Target, the bacterial propane monooxygenase coupling protein: MTSTAPQGFSANHTSSNRCGVTLMNNQNGHVVADVMRGKDHVTVTDYPSMIRVDGERVLTFDFDEISKALGFDFDQADFEEIMSTHYGRMVHLDDRTMLFANPEDAAEYIDFDLTPVD

Starting design, a 66-residue minibinder: SPLPPPTPEERAVVEAARHMDPDEFVEAVRKEPEILDRFRDGTERYSGKEKFFALMQLEIIETKLQ

Computed backbone of the complex, before any changes:
């Protein structure tokens, strides 16, 4: 019997209370990272080929804020084009994407994905 | 010739890396270094977009181990 499962990868593993995304190392990825870089409890780490954005408990990518920084509209589809991986529970809303380290914290936002704008 | 698909164990490690805090994954690797070998082996067996994502995660992990 060969065990390849790392120690601590069980469903009962206590996580670090963090969540995060990996962004492409392109113009849009850098602008999003710059928007996030000054926020409380958010860490932005530059790697040679990608950018990490990690947050304590919750991350919020506000599309209006990003659009202002870019100078043109940025929406969910644009975010998905630059995001390669993530950890934490991701919630897609009309005006932002959120990640939660604890899935139970996402429960109050689930209905936003189903509610029409207006 | 193409490599066979990832084993269940290799798939488990690659998927764990995608859904874990990288610092927690690095800590696991430090306790059990063969986890990194499985991650590398699993990554080699993926193709296309899935391999690209696995390679990005591997770069993060290897950088943090330095």
């Amino acid at each position: 019997m060969t065990s390849t499962a790392p120690q601590g990868f069980s469903a009962n593993h206590t996580s670090s209370n963090r969540c995060g995304v990996t962004l492409m190392n392109n113009q849009n990825g850098h602008v999003v990272a710059d928007v996030m870089r000054g926020k409380d409890h958010v860490t932005v780490t530059d790697y040679p080929s990608m950018i990490r954005v990690d947050g304590e408990r919750v991350l919020t990518f506000d599309f209006d804020e990003i659009s202002k920084a870019l100078g043109f509209d940025f929406d969910q589809a644009d975010f998905e084009e630059i995001m390669s991986t993530h950890y934490g529970r991701m919630v897609h809303l009309d005006d932002r994407t959120m990640l939660f380290a604890n899935p139970e914290d996402a429960a109050e936002y689930i209905d936003f994905d189903l509610t029409p704008v207006d | 010739s193409p490599l066979p698909p990832p084993t269940p164990e290799e798939r488990a490690v690659v998927e764990a890396a995608r859904h874990m805090d990288p610092d927690e994954f690095v800590e696991a690797v430090r306790k059990e270094p063969e986890i990194l070998d499985r991650f590398r082996d699993g990554t080699e067996r993926y193709s296309g977009k899935e391999k690209f994502f696995a390679l990005m995660q591997l770069e993060i992990i290897e950088t943090k181990l330095q």

The target site spans strand residues, including Arg18, Tyr47, Met50, Arg52 and Ser84 to Tyr87, along with nearby loops and the helical Phe9. Structures and binding changes are computed, not measured, and reflect how a model judges each variant's interface.

Every substitution is made in the binder, on the best design so far, called the current lead. At first this is the starting design, which cannot be placed reliably on the target.

## Step 1: Position 21

Loop residue Asp21 has no dependable contacts. What would you expect D21F to do to binding, if anything?

Result: Weaken it, the model predicts. Placement remains uncertain, so contacts cannot explain why.

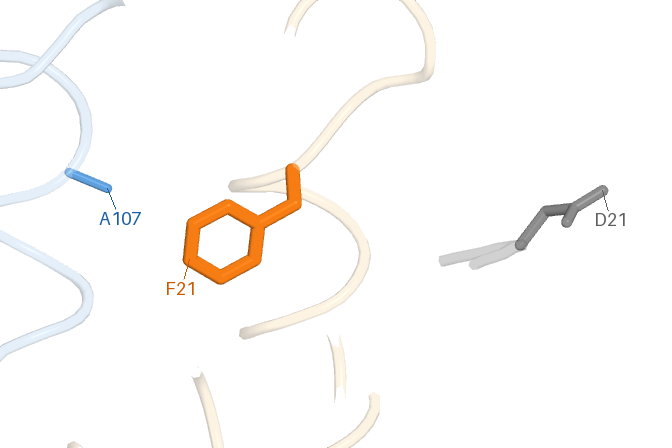
D21F near target Ala107, with the old binder laid onto the new pose, the old side chain gray, the new orange and target residues blue. Only one of the repeated predictions is pictured each time, with dashes for its possible hydrogen bonds; the description keeps to bonds found in a majority of the models.

## Step 2: Positions 19, 38 and 59

With the binder still unplaced, what do the helical substitutions H19Y, R38L and E59I do to affinity?

Result: They lower predicted affinity. The added hydrophobic surface brings no settled binding mode.

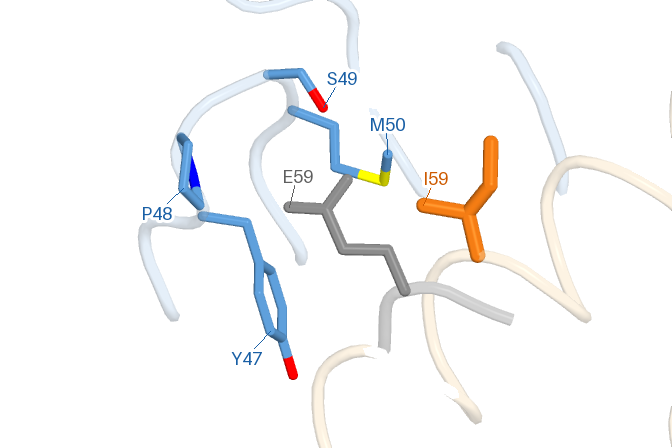
E59I with target Tyr47, Pro48, Ser49 and Met50.

## Step 3: Positions 18 and 53

The binder's Arg18 (helix 1) and Phe53 (helix 4) have no established partners. Would R18I with F53K be a gain or a loss?

Result: A predicted gain, making this the current lead. Ile18 and Lys53 both rest against target Thr85, whose methyl group may suit their aliphatic carbons. Neither can be credited alone.

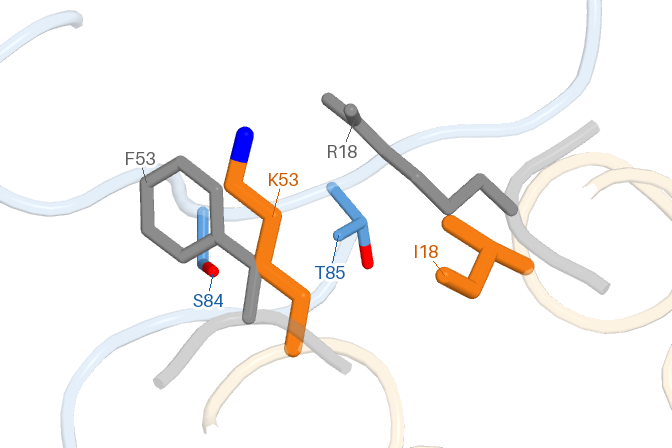
F53K and R18I with target Ser84 and Thr85.

## Step 4: Position 38

Arg38 in helix 3 lies against target Pro6. How would you expect R38I to affect binding?

Result: Predicted binding hardly moves, and the lead stays. Ile38 only grazes Pro6, while binder Ala12 picks up target Ala5.

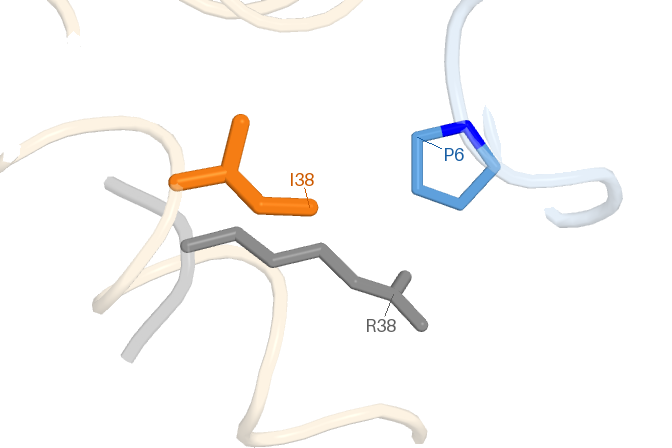
R38I with target Pro6.

## Step 5: Position 38 again

What does R38V, a further shortening beside target Pro6, do to affinity?

Result: Modelled affinity holds steady, so Arg38 remains. Val38 makes no lasting contact, and binder Glu24 meets target Ser15. This position's contact with Pro6 appears dispensable.

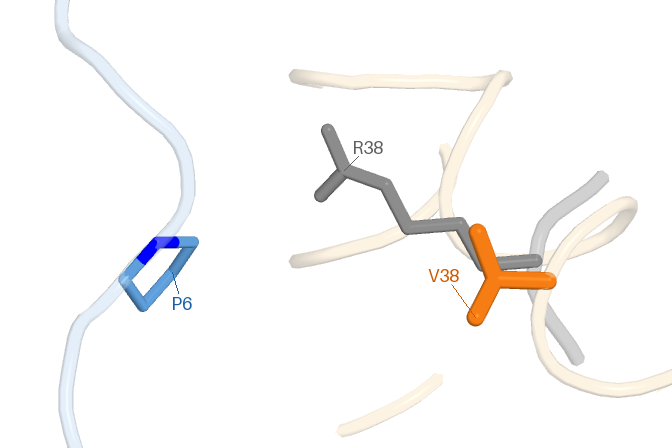
R38V with target Pro6.

## Step 6: Position 24

Glu24 in helix 2 hydrogen-bonds to target Thr14 and the Ser16 backbone, and packs against Ser16. Would E24V be a gain or a loss?

Result: A computed gain, and it is carried forward. Val24 merely brushes target Ser15 and Ser16, so contacts do not explain the benefit. Perhaps the hydrogen bonds did not repay the cost of taking water away from a carboxylate.

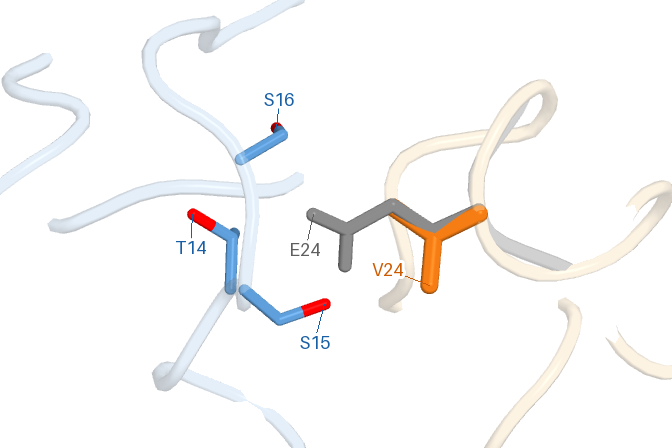
E24V with target Thr14, Ser15 and Ser16.

## Step 7: Positions 53, 61 and 63

In helix 4, Lys53 touches target Thr85, Thr63 touches target Tyr47, and Ile61 has no regular partner. What would you expect from K53F, I61V and T63Y?

Result: Weaker predicted binding. Phe53 covers target Ser84 and Thr85, Tyr63 covers target Tyr47 and Pro48, and binder Glu59 hydrogen-bonds to the target's Ser49 backbone. Binder Met56 loses Ser84, possibly crowded out by Phe53, though no single cause is isolated.

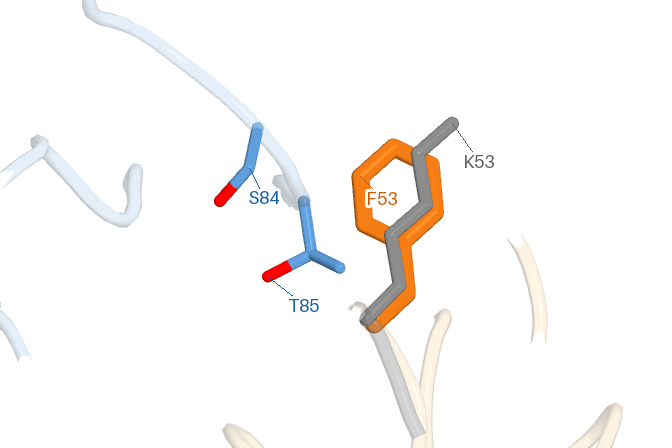
K53F with target Ser84 and Thr85.

## Step 8: Position 25

Phe25 in helix 2 packs against target Phe9. What does F25Y do to affinity?

Result: It lowers modelled affinity. Both Tyr25 and binder Ala16 lose hold of Phe9, suggesting that a hydroxyl fits poorly in this nonpolar cluster.

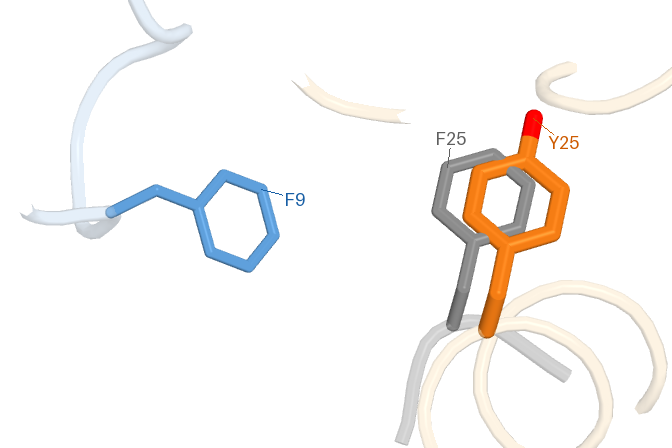
F25Y with target Phe9.

## Step 9: Position 22

Pro22 begins helix 2, nestled against target Arg52 and Tyr87. Would P22L be a gain or a loss?

Result: A large predicted loss, and the binder can no longer be placed reliably. Proline's compact ring probably fits against the tyrosine while stiffening the start of the helix.

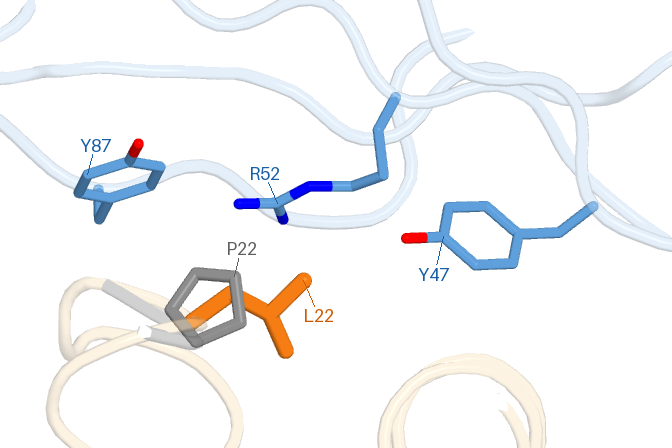
P22L with target Tyr47, Arg52 and Tyr87.

## Step 10: Position 22 again

What would you expect when P22I replaces the same proline beside target Arg52 and Tyr87?

Result: Much weaker predicted binding. Ile22 skims Arg52 and loses Tyr87. New hydrogen bonds from binder Gln57 and Glu59, to target Thr85 and the Ser49 backbone respectively, do not compensate. Hydrophobic bulk seems unable to replace proline's shape.

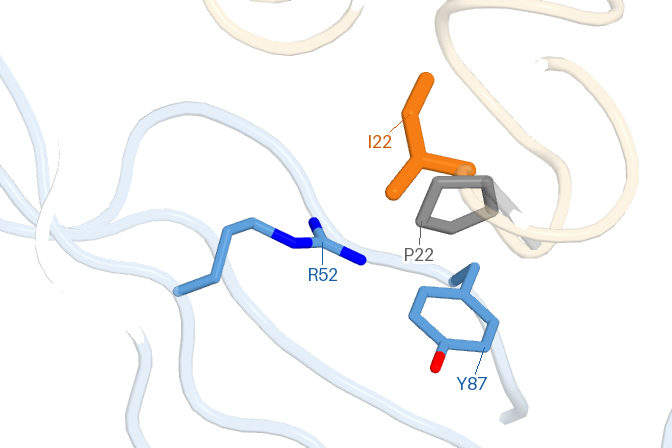
P22I with target Arg52 and Tyr87.

## Step 11: Position 25 again

F25M swaps the ring touching target Phe9 for a flexible chain. What does it do to affinity?

Result: Computed affinity falls, and Met25 finds no stable contact. Taken with the tyrosine variant, this suggests the position needs a ring that is also fully nonpolar.

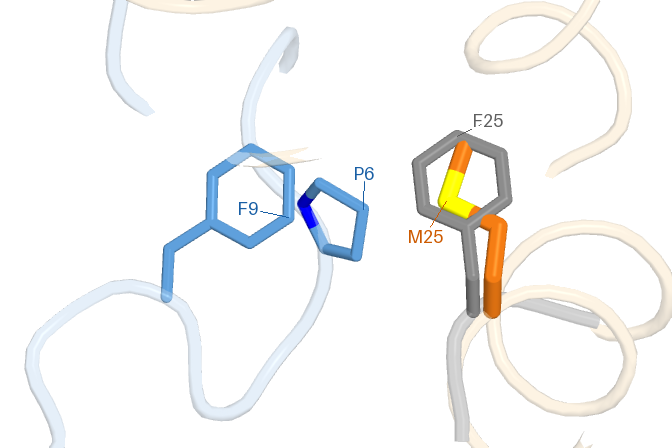
F25M with target Pro6 and Phe9.

## Step 12: Positions 56, 57 and 63

Along helix 4, Met56 contacts target Thr22, Met50 and Ser84, Gln57 grazes target Arg52 and Thr85, and Thr63 meets target Tyr47. Would M56L, Q57E and T63H be a gain or a loss?

Result: A predicted gain, and all three join the lead. Glu57 forms a salt bridge with Arg52 and a hydrogen bond to Thr85. Leu56 keeps only Met50, His63 keeps Tyr47, and binder Glu59 gains packing and a backbone hydrogen bond at target Ser49. The new charge pair is a plausible reason, though it is not tested alone.

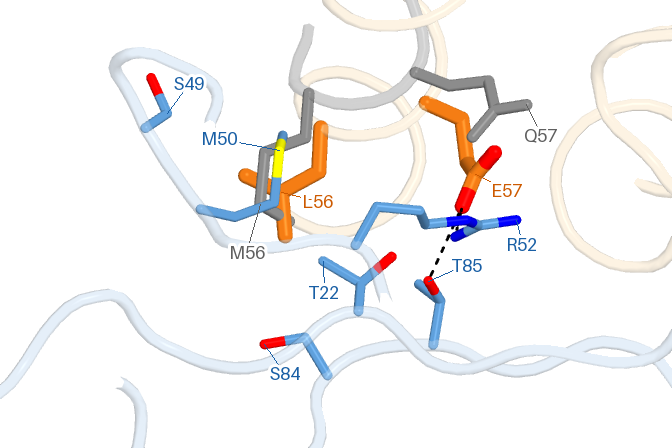
M56L and Q57E with target Thr22, Ser49, Met50, Arg52, Ser84 and Thr85.

## Step 13: Positions 21, 28 and 35

Asp21 forms a salt bridge with target Arg18, hydrogen-bonds to target Ser16 and touches target Tyr87. Ala28 (helix 2) meets target Phe9, while Ile35 (helix 3) has no regular partner. What would you expect from D21E, A28Q and I35E?

Result: Far weaker modelled binding, with no reliable placement. The longer Glu21 may misalign its charge, or the polar Gln28 and Glu35 may disrupt hydrophobic packing.

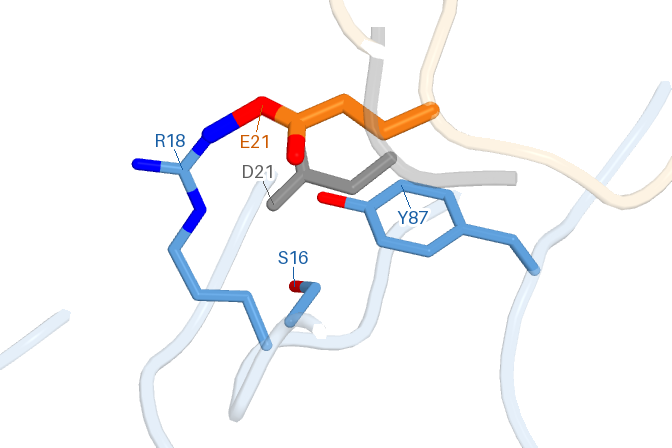
D21E with target Ser16, Arg18 and Tyr87.

## Step 14: Positions 13 and 53

Val13 in helix 1 just reaches target Phe9, and Lys53 rests on target Thr85. What do V13F and K53S do to affinity?

Result: Predicted affinity drops sharply. Phe13 packs against target Pro6 and Phe9, and Ser53 hydrogen-bonds to target Ser84. However, binder Asp21 loses its salt bridge and binder Glu59 its packing against target Ser49, so the new contacts may come at the cost of the wider fit.

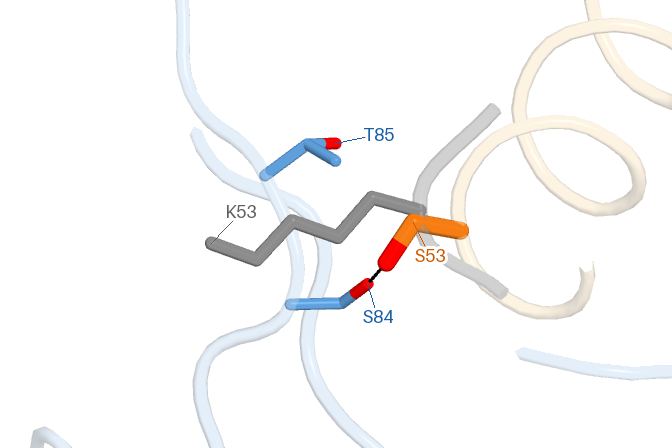
K53S with target Ser84 and Thr85.

## Step 15: Positions 21, 56 and 57

Asp21 and Glu57 pair with target Arg18 and Arg52, and Leu56 lies against target Met50. Would D21A, L56D and E57L be a gain or a loss?

Result: A large computed loss, leaving the binding mode uncertain. Removing both salt bridges while putting a charge beside methionine is the likely cause.

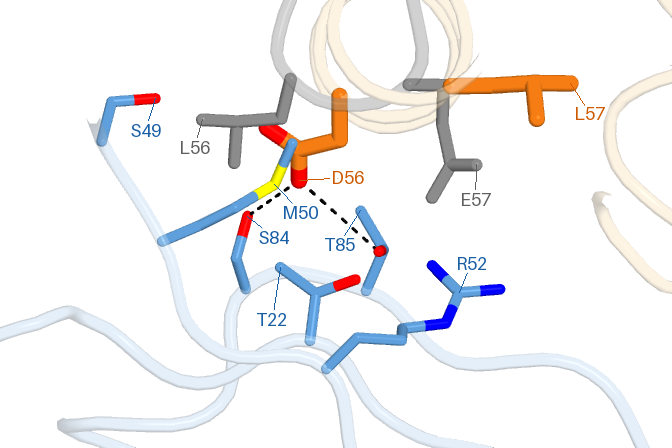
L56D and E57L with target Thr22, Ser49, Met50, Arg52, Ser84 and Thr85.

## Step 16: Positions 23, 35 and 57

Asp23 in helix 2 pairs with target Arg18, Glu57 engages target Arg52 and Thr85, and Ile35 lacks a consistent partner. What would you expect from D23M, I35L and E57M?

Result: Much weaker predicted binding. Leu35 reaches target Phe9, but Met23 only brushes Arg18 and Met57 disengages. Binder Ile18 and Glu59 also lose packing against target Thr85 and Ser49. Again, the missing acids probably matter most.

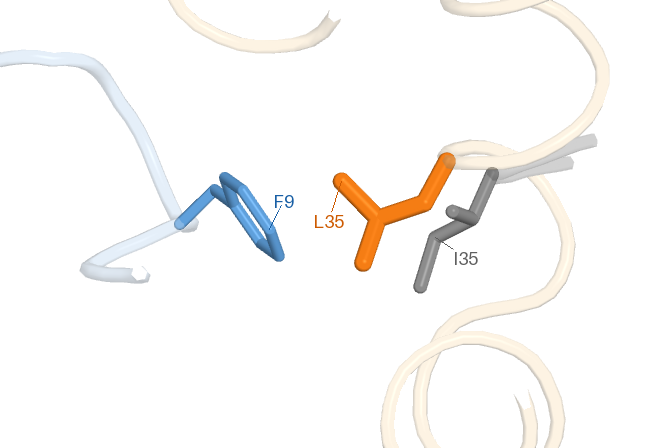
I35L with target Phe9.

## Step 17: Positions 19 and 32

His19 in helix 1 lightly touches target His86 and Tyr87, and loop residue Glu32 lies against target Pro6. What do H19G and E32Q do to affinity?

Result: Nothing meaningful is predicted, and the lead stays. Gly19 keeps the same faint contacts while Gln32 lets go of Pro6, suggesting both positions are peripheral.

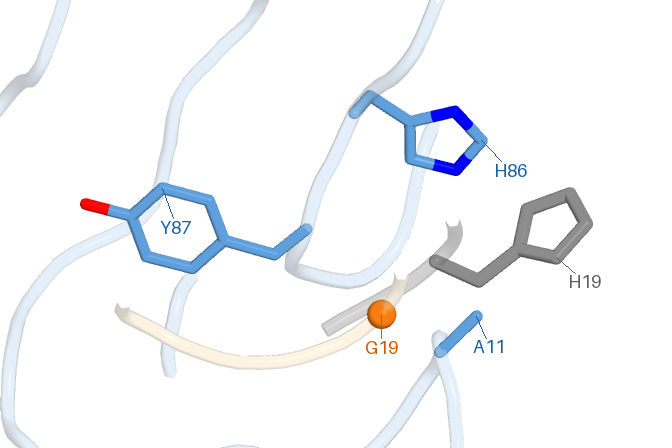
H19G with target Ala11, His86 and Tyr87.

## Step 18: Position 19

Would H19G alone, removing the ring near target His86 and Tyr87, be a gain or a loss?

Result: Neither, the model predicts, so His19 remains. Glycine grazes the same residues, implying that the ring adds little.

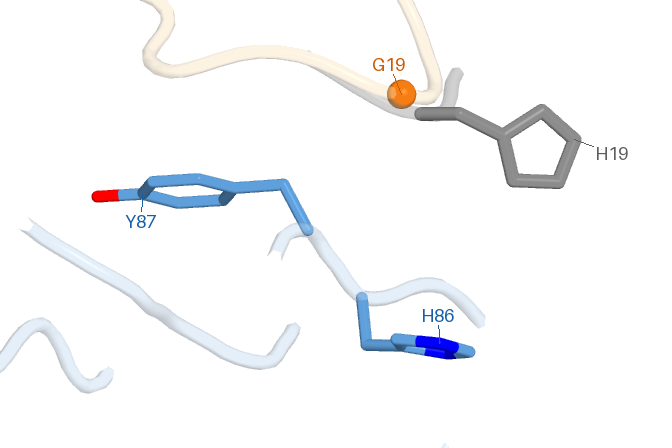
H19G with target His86 and Tyr87.

## What this target wants

The best design comes from step 12 and carries R18I, E24V, F53K, M56L, Q57E and T63H. It has a confidently modelled interface and is predicted to bind far better than the start.

Final design: SPLPPPTPEERAVVEAAIHMDPDVFVEAVRKEPEILDRFRDGTERYSGKEKFKALLELEIIEHKLQ

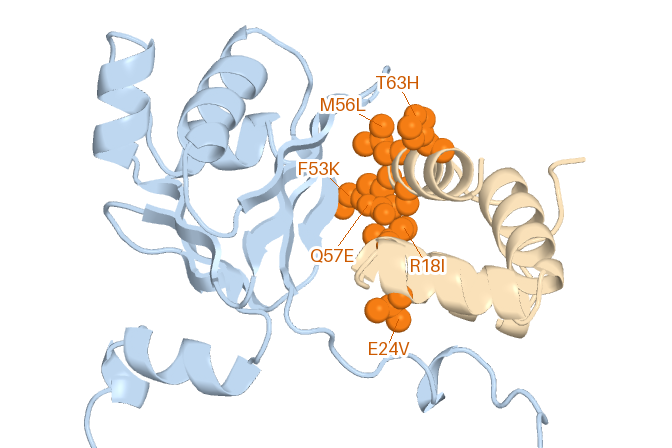
The final complex, with the target pale blue, the binder pale orange and side chains that differ from the start as orange spheres.

The predictions favor acids facing the target's arginines: binder Asp21 and Asp23 at Arg18, and Glu57 at Arg52. They also favor closely fitted rings, with binder Pro22 against target Arg52 and Tyr87, and binder Phe25 joining Ala16, Met20 and Ala28 around target Phe9. At binder position 24, valine is preferred to glutamate.

The favored design covers target Thr85 with Ile18 and Lys53, and the target's Tyr47 to Met50 stretch with nonpolar Leu56 and Ile60, hydrogen-bonding Glu59 and the His63 ring. Support for these residues and for the salt bridges comes from contacts and grouped substitutions, so it is less direct. Binder positions 19, 32 and 38 tolerate the changes tried on a placed binder.

The predictions argue against replacing binder Pro22 or Phe25, exchanging the paired acids for hydrophobic residues, or adding bulk that makes a local contact at the expense of existing ones.